Side-chain swaps in a nanobody against an Enterococcus DUF1801 protein

A loop aspartate, cupped by the backbone of the nanobody's CDR2, is the most distinctive residue of this site on the DUF1801 domain-containing protein from Enterococcus. All structures and binding outcomes described here are computed, and none has been measured.

Target sequence: MLKTDIQTFYPTYSALEKQKLTELQKLIHKIAEESQIEIVESTKWGQLSFATPNGTPLRIDRFSDTRIALFVHCQTHLIEDWRSLFSDTLNFSKNRAILFELDEPIPEEPLKICIDQAFNYHSKEKKG

Starting nanobody: EVQLVESGGGLVQPGGSLRLSCTTSTSTFNEYRMGWYRQAPGKQRELVASIRKKGTKYYADSMKGRFTISRDNARNTVFLEMNNLTTEDTAVYYCNARNLDDGDSDEDYWGQGTQVTVSS

Backbone model:
């Protein structure tokens, strides 16, 4: 169940931005449910954030007039790894975000891999 | 500064086929994600299909199975093959180029459009 209402939290965003952010919010929860991972949503920093027990937080927000983003902590290696794996299917900003065009569909298969890796970011470290 | 020229539109009967082409003047065509959009009278412009620089394709749900996007980087050309056309496909079709490699870039170029009319 989605905790945060995108329409209320981002009230000044366009209808298309809110629709796409809601799609991304739902996909993050779907992936967590499929992996039996608990999510805690937070809005205390002005962005919708998703925390998991053994992962690094995800955040979603508007990026530009034509894009929304899924942000990760810039100190992770995740964007570097994903850029190598998904060079034609996903787009990125620096070392901090996956970008999505408002007028294109969200590519669910690559994104599932990315989100699962974020959810398990600190689990890999414990494997060692 | 990037110019896009569409061609291949015209009048076709329902059930017919057309192939649209879009050629660019720039040698940097291979760096762009290319797209086809359409706008029917009184409606908003909508994405039909897009193709990334290495060939990854997206289609709007209503076009899946009937339309095919492709690109020829050597000829700086993107194509849209349209099959089994209906009167609801009548629109001006626009070519679009976007640079997605630099996510902070706002490079976004549009052609003048080519008319497709599906009528008995």

Numbering runs sequentially along each chain and follows no antibody scheme. In the starting model, the aspartate, target D88, hydrogen-bonds to the backbone of binder residues 53 to 56. Target E101, D103 and E104 form an acidic patch that faces binder R33, R52 and R98. CDR3 lies against strands bearing target F63, R67, N91, S93 and L99.

Design 1. Following G103E in CDR3, the complex shows improved predicted binding over the starting design. The glycine only grazes target F63, R67, F92 and L99. The glutamate rests against target F63 and S93 and hydrogen-bonds to S93 and the K94 backbone, while its own backbone bonds to R67. Elsewhere, binder R52 and D101 gain hydrogen bonds, and K54 and Y58 lose some contact. A side chain that reaches the strand surface probably accounts for the gain, and the swap is carried forward.

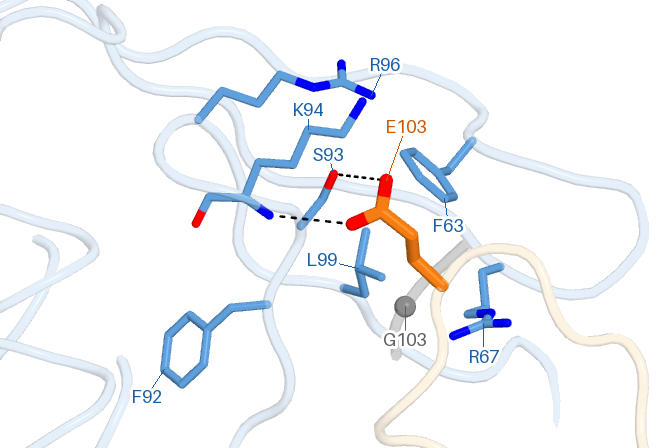
G103E, with the old residue in gray, the new one in orange and target residues, including F63, R67, S93 and K94, in blue. The close-ups each come from a single predicted structure, whose polar contacts are dashed; only those that persist from model to model count as bonds in the text.

Design 2. With the CDR3 swap R98Y, binding is expected to fall sharply relative to the best design so far. The arginine forms salt bridges with target E101 and D103. The tyrosine variant cannot be placed reliably on the target, so its contacts are unknown. A rigid ring may fit poorly where a flexible chain lay.

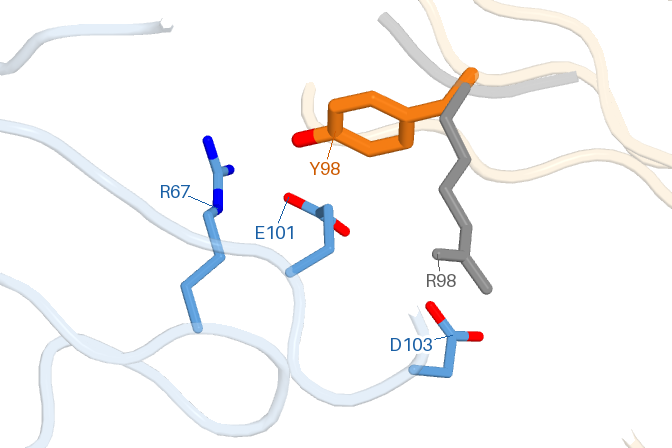
R98Y laid onto the earlier design's pose, beside target R67, E101 and D103.

Design 3. With L100N in place in CDR3, the binder is predicted to underperform the best design so far. The leucine lies against target N91 and E101, whereas the asparagine hydrogen-bonds to E101 and, through its backbone, to R67. Among other shifts, binder S50 and R52 lose hydrogen bonds to target E104 and D88, respectively. The new polar contacts apparently do not repay the lost packing and these disturbances.

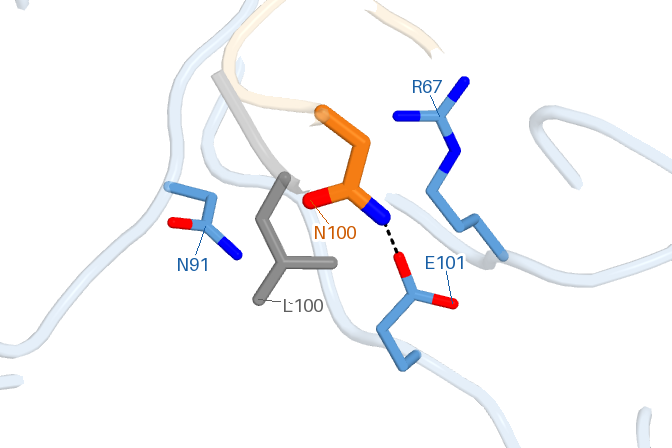
L100N with target R67, N91 and E101.

Design 4. For R98A, the predicted binding outlook is strongly negative. Alanine gives up the salt bridges to target E101 and D103 and makes no lasting contact of its own. New contacts from binder K54, Y58 and D106 do not compensate. The swap removes both the charge and most of the side chain, so the loss cannot be assigned to charge alone.

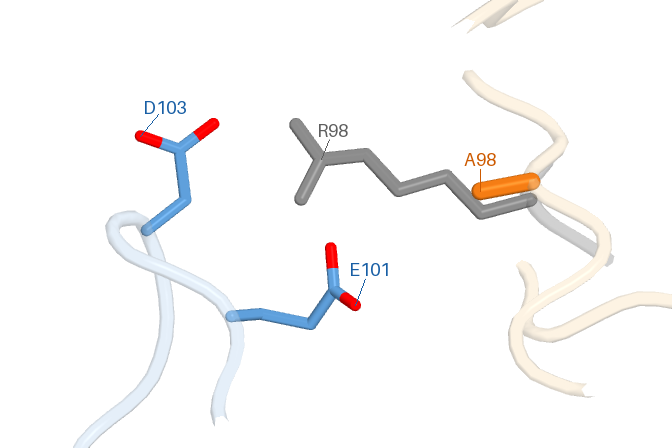
R98A with target E101 and D103.

Design 5. What D104R in CDR3 produces is tighter predicted binding. In the best design so far the aspartate has no persistent target contact, and the arginine makes none either. The changes lie elsewhere: binder D102 meets target F63, the N99 backbone bonds to target R67 and Y58 regains target P105, while several contacts with target N91 lapse. The benefit seems indirect, perhaps from a resettled loop or a less negative binder near an acidic site. The swap is carried forward alongside G103E.

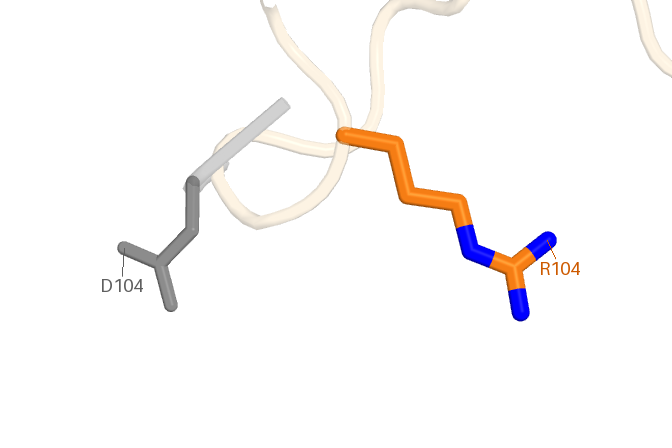
D104R, with the old binder laid onto the new pose and no target residue near enough to draw.

Design 6. The prediction for T56K in CDR2 is impaired binding. Both residues touch target T89 and bond to D88 through the backbone, but only threonine adds a side-chain hydrogen bond to D88. Lysine leans on that aspartate without forming a salt bridge. A short, well-placed hydroxyl appears to be worth more here than a complementary charge on a long chain.

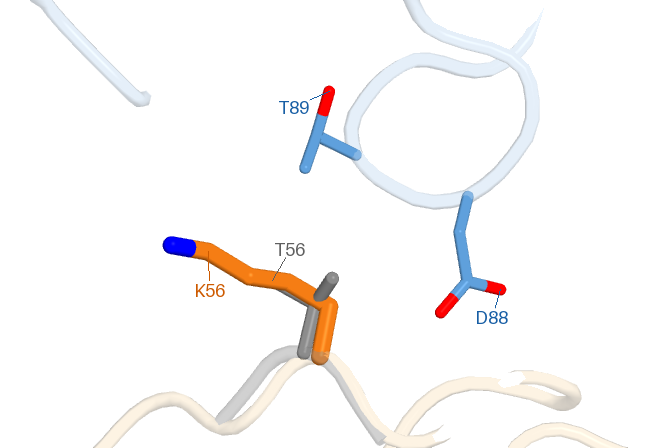
T56K with target D88 and T89.

Design 7. Following K54L in CDR2, the modelled complex shows essentially unchanged binding. Leucine, like lysine, sits against target D88 and hydrogen-bonds to it through the backbone, which suggests that the positive charge contributes little. Swaps that merely tie, like this one, are not kept.

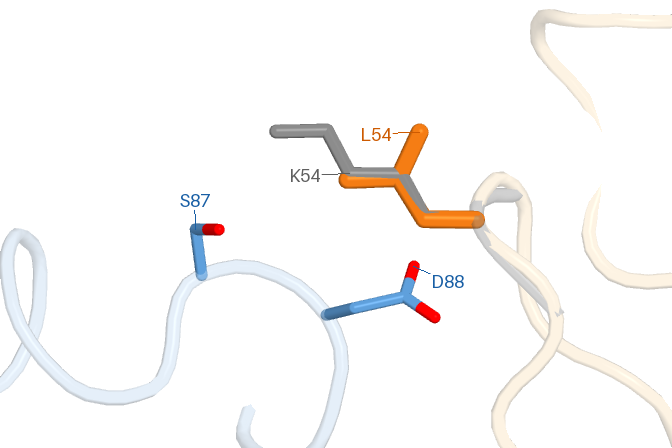
K54L with target S87 and D88.

Design 8. With T56S, binding is expected to stay level with the best design so far. Serine retains the backbone and side-chain hydrogen bonds to target D88, as well as the contact with T89. Taken with the lysine variant, this points to the hydroxyl as the useful part of threonine and the methyl group as dispensable.

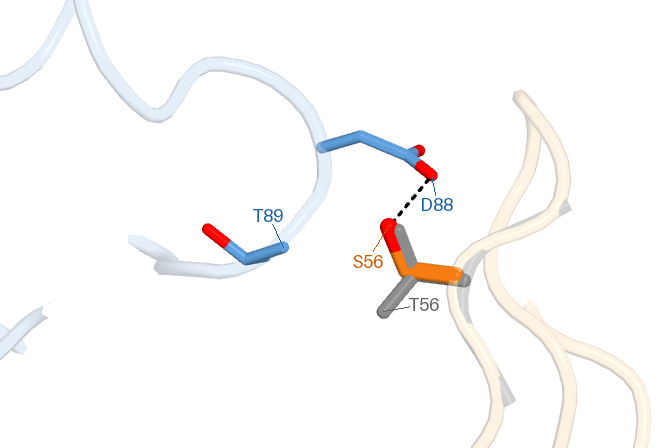
T56S with target D88 and T89.

Design 9. Carrying D101S in CDR3, the binder is predicted to fall short of the best design so far. Aspartate and serine both merely brush target R67. Binder D102 loses its contact with target L99, and binder L100 gains one with target N91. The direct contacts do not explain the decline, although a longer-range attraction to R67 may be lost with the charge.

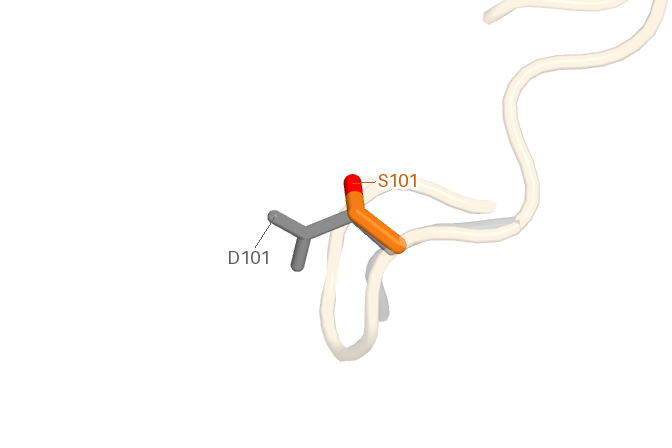
D101S, with no target residue near enough to draw.

Design 10. The computed binding outlook for Y32F in CDR1 is neutral. Neither ring engages the target consistently, and the only other difference is that binder T56 settles against target D88. The tyrosine hydroxyl seems to have no role at the interface.

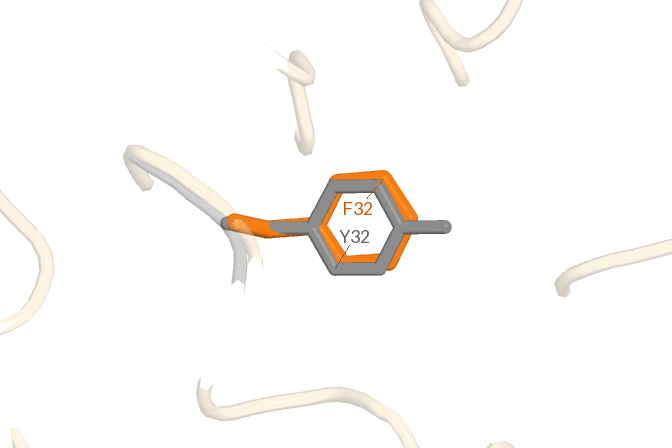
Y32F, with no target residue within drawing range.

Design 11. Y58H in CDR2 produces much weaker predicted binding. The tyrosine hydrogen-bonds to the backbone of target T89 and lies against P105 and P107. Histidine keeps only the P105 contact, and binder R52 also loses its bond to the target D88 backbone. Aromatic rings pack well on prolines, and the smaller histidine probably cannot span the distance between these prolines and the T89 loop.

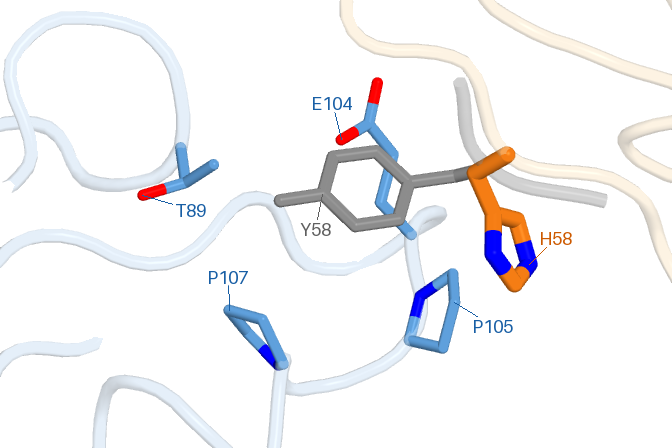
Y58H with target T89, E104, P105 and P107.

Design 12. For D102E in CDR3, the model indicates unaltered binding. The aspartate contacts target F63, S93 and L99 and hydrogen-bonds to S93. Glutamate preserves all of this except the L99 contact. The strand surface appears to accept either length of acidic side chain.

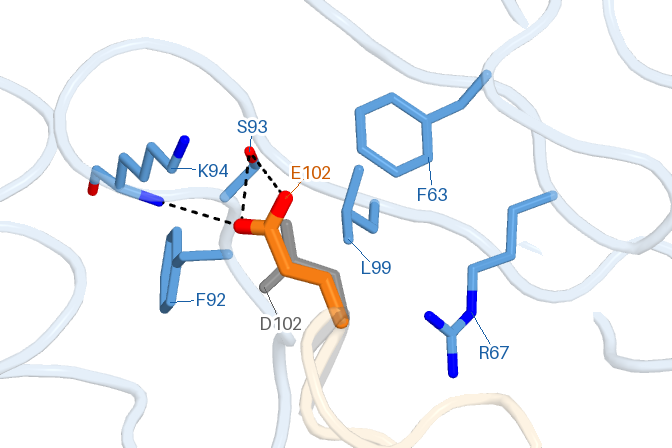
D102E with target residues including F63, S93 and L99.

Design 13. Following R98L, the complex shows about the same predicted binding as the best design so far. The salt bridges to target E101 and D103 disappear, leucine only skims R67 and E101, and binder N99 loses its backbone bond to target R67. The salt bridges therefore look dispensable. Since alanine and tyrosine fare so poorly, the position may need a sizeable, non-aromatic side chain, perhaps to support CDR3, though the contacts do not establish this.

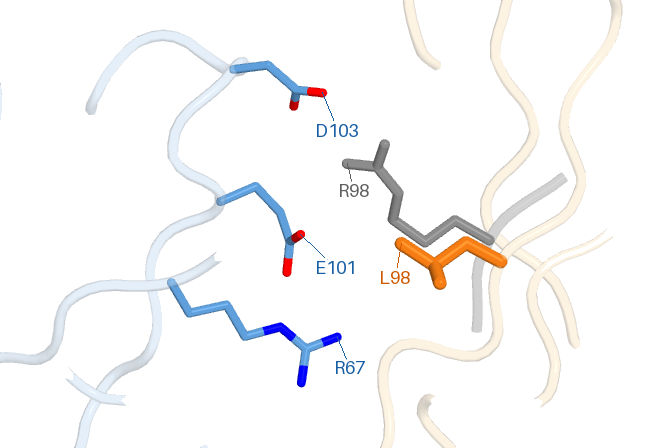
R98L with target R67, E101 and D103.

Design 14. Once R52H is introduced in CDR2, binding is expected to drop far below that of the best design so far. The arginine links two target loops, resting on D88 and bonding to the D88 and T89 backbones while forming a salt bridge with E104. Histidine instead hydrogen-bonds to target N91 and E104. Despite some new contacts elsewhere, binder K53, K54 and G55 all lose their backbone bonds to target D88, suggesting that the arginine helps seat the whole CDR2 turn.

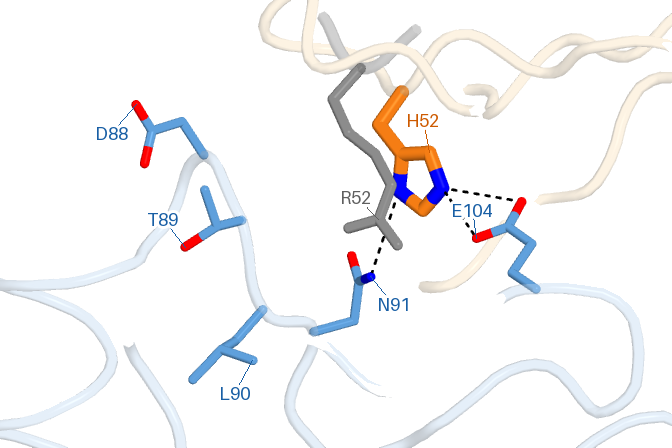
R52H with target D88, T89, L90, N91 and E104.

Design 15. With R52K in place, the binder is predicted to trail the best design so far by a wide margin. Lysine still touches target D88 and bonds to the T89 backbone, but it lacks the bond to the D88 backbone and the salt bridge with E104. Binder Y58 also loses its hold on target T89 and P107. Positive charge alone seems insufficient, probably because arginine's broad guanidinium group can serve several separated partners at once.

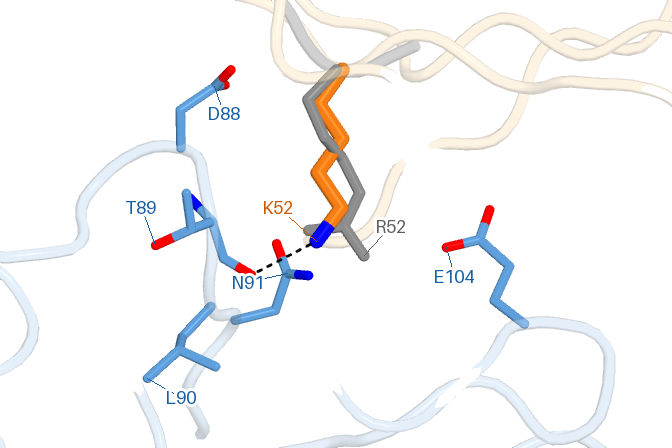
R52K with target D88, T89, L90, N91 and E104.

Design 16. K54G leaves predicted binding much as it was. Glycine gives up the packing against target D88 but keeps the backbone hydrogen bond, while neighbouring binder K53 loses its own bond to that aspartate. As with leucine, the result suggests that position 54 acts mainly through its backbone.

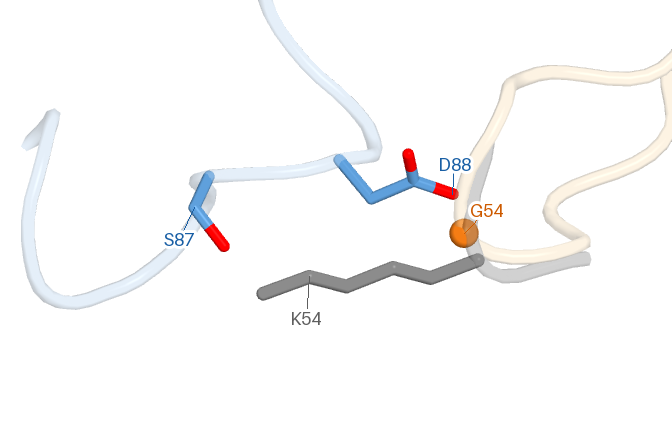
K54G with target S87 and D88.

Design 17. The computed result for R98F is severely impaired binding. Whereas arginine pairs with target E101 and D103, the phenylalanine variant yields no dependable bound structure from which to read contacts. Its resemblance to the tyrosine variant implicates the aromatic ring rather than the hydroxyl.

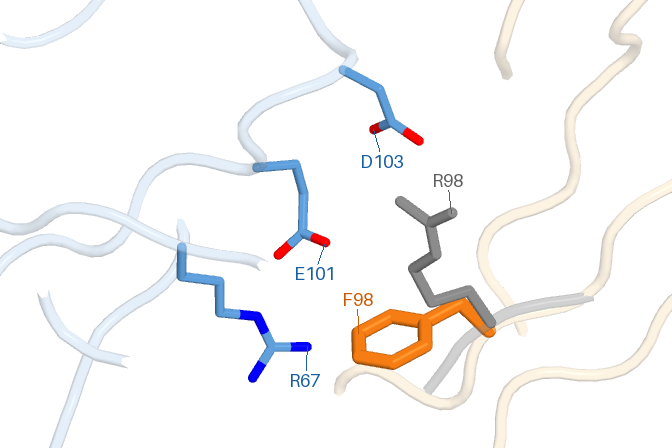
R98F laid onto the earlier design's pose, beside target R67, E101 and D103.

Design 18. Following G55N in CDR2, the complex shows no appreciable change in predicted binding. Asparagine makes the same backbone hydrogen bond to target D88 as glycine and adds nothing further. It readily adopts turn conformations typical of glycine, which may explain the tolerance.

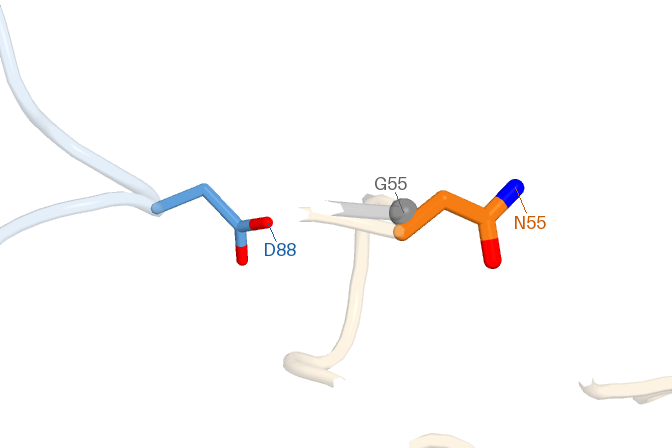
G55N with target D88.

The best design overall is design 5, which carries G103E and D104R. It is predicted to bind better than the starting nanobody, and its interface is modelled with confidence.

Final nanobody: EVQLVESGGGLVQPGGSLRLSCTTSTSTFNEYRMGWYRQAPGKQRELVASIRKKGTKYYADSMKGRFTISRDNARNTVFLEMNNLTTEDTAVYYCNARNLDDERSDEDYWGQGTQVTVSS

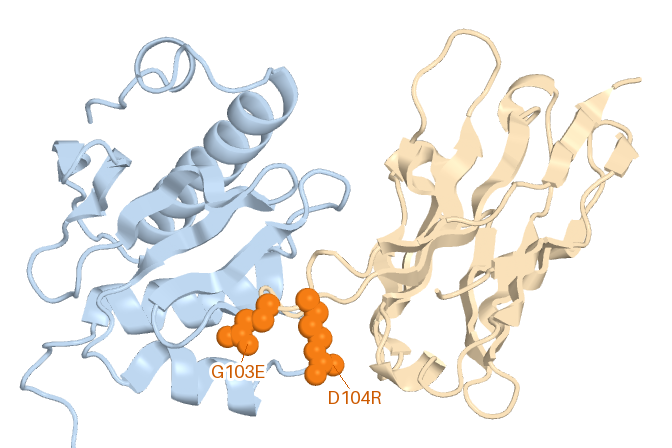
The whole final complex, with the target in pale blue, the binder in pale orange and the side chains changed by G103E and D104R as orange spheres.

The predictions favor a binder whose CDR2 wraps target D88 and links that loop to the one bearing E104, P105 and P107. This calls for arginine at binder position 52, tyrosine at 58 and a small hydroxyl side chain, threonine or serine, at 56. Positions 54 and 55 bond through the backbone and tolerate the swaps tried. Binder R33, Y37, L47 and S50 engage the target's D103–E104 pair, but their requirements are untested.

In CDR3, the predictions favor arginine or leucine at 98, leucine over asparagine at 100, aspartate over serine at 101 and either acidic residue at 102. They also favor glutamate at 103 and arginine at 104, possibly for indirect reasons, since neither holds a steady target contact in the final model, where binder D102 covers target F63 and S93. The swaps most strongly disfavored are alanine or an aromatic ring at 98, histidine or lysine at 52 and histidine at 58, with a smaller predicted cost for lysine at 56.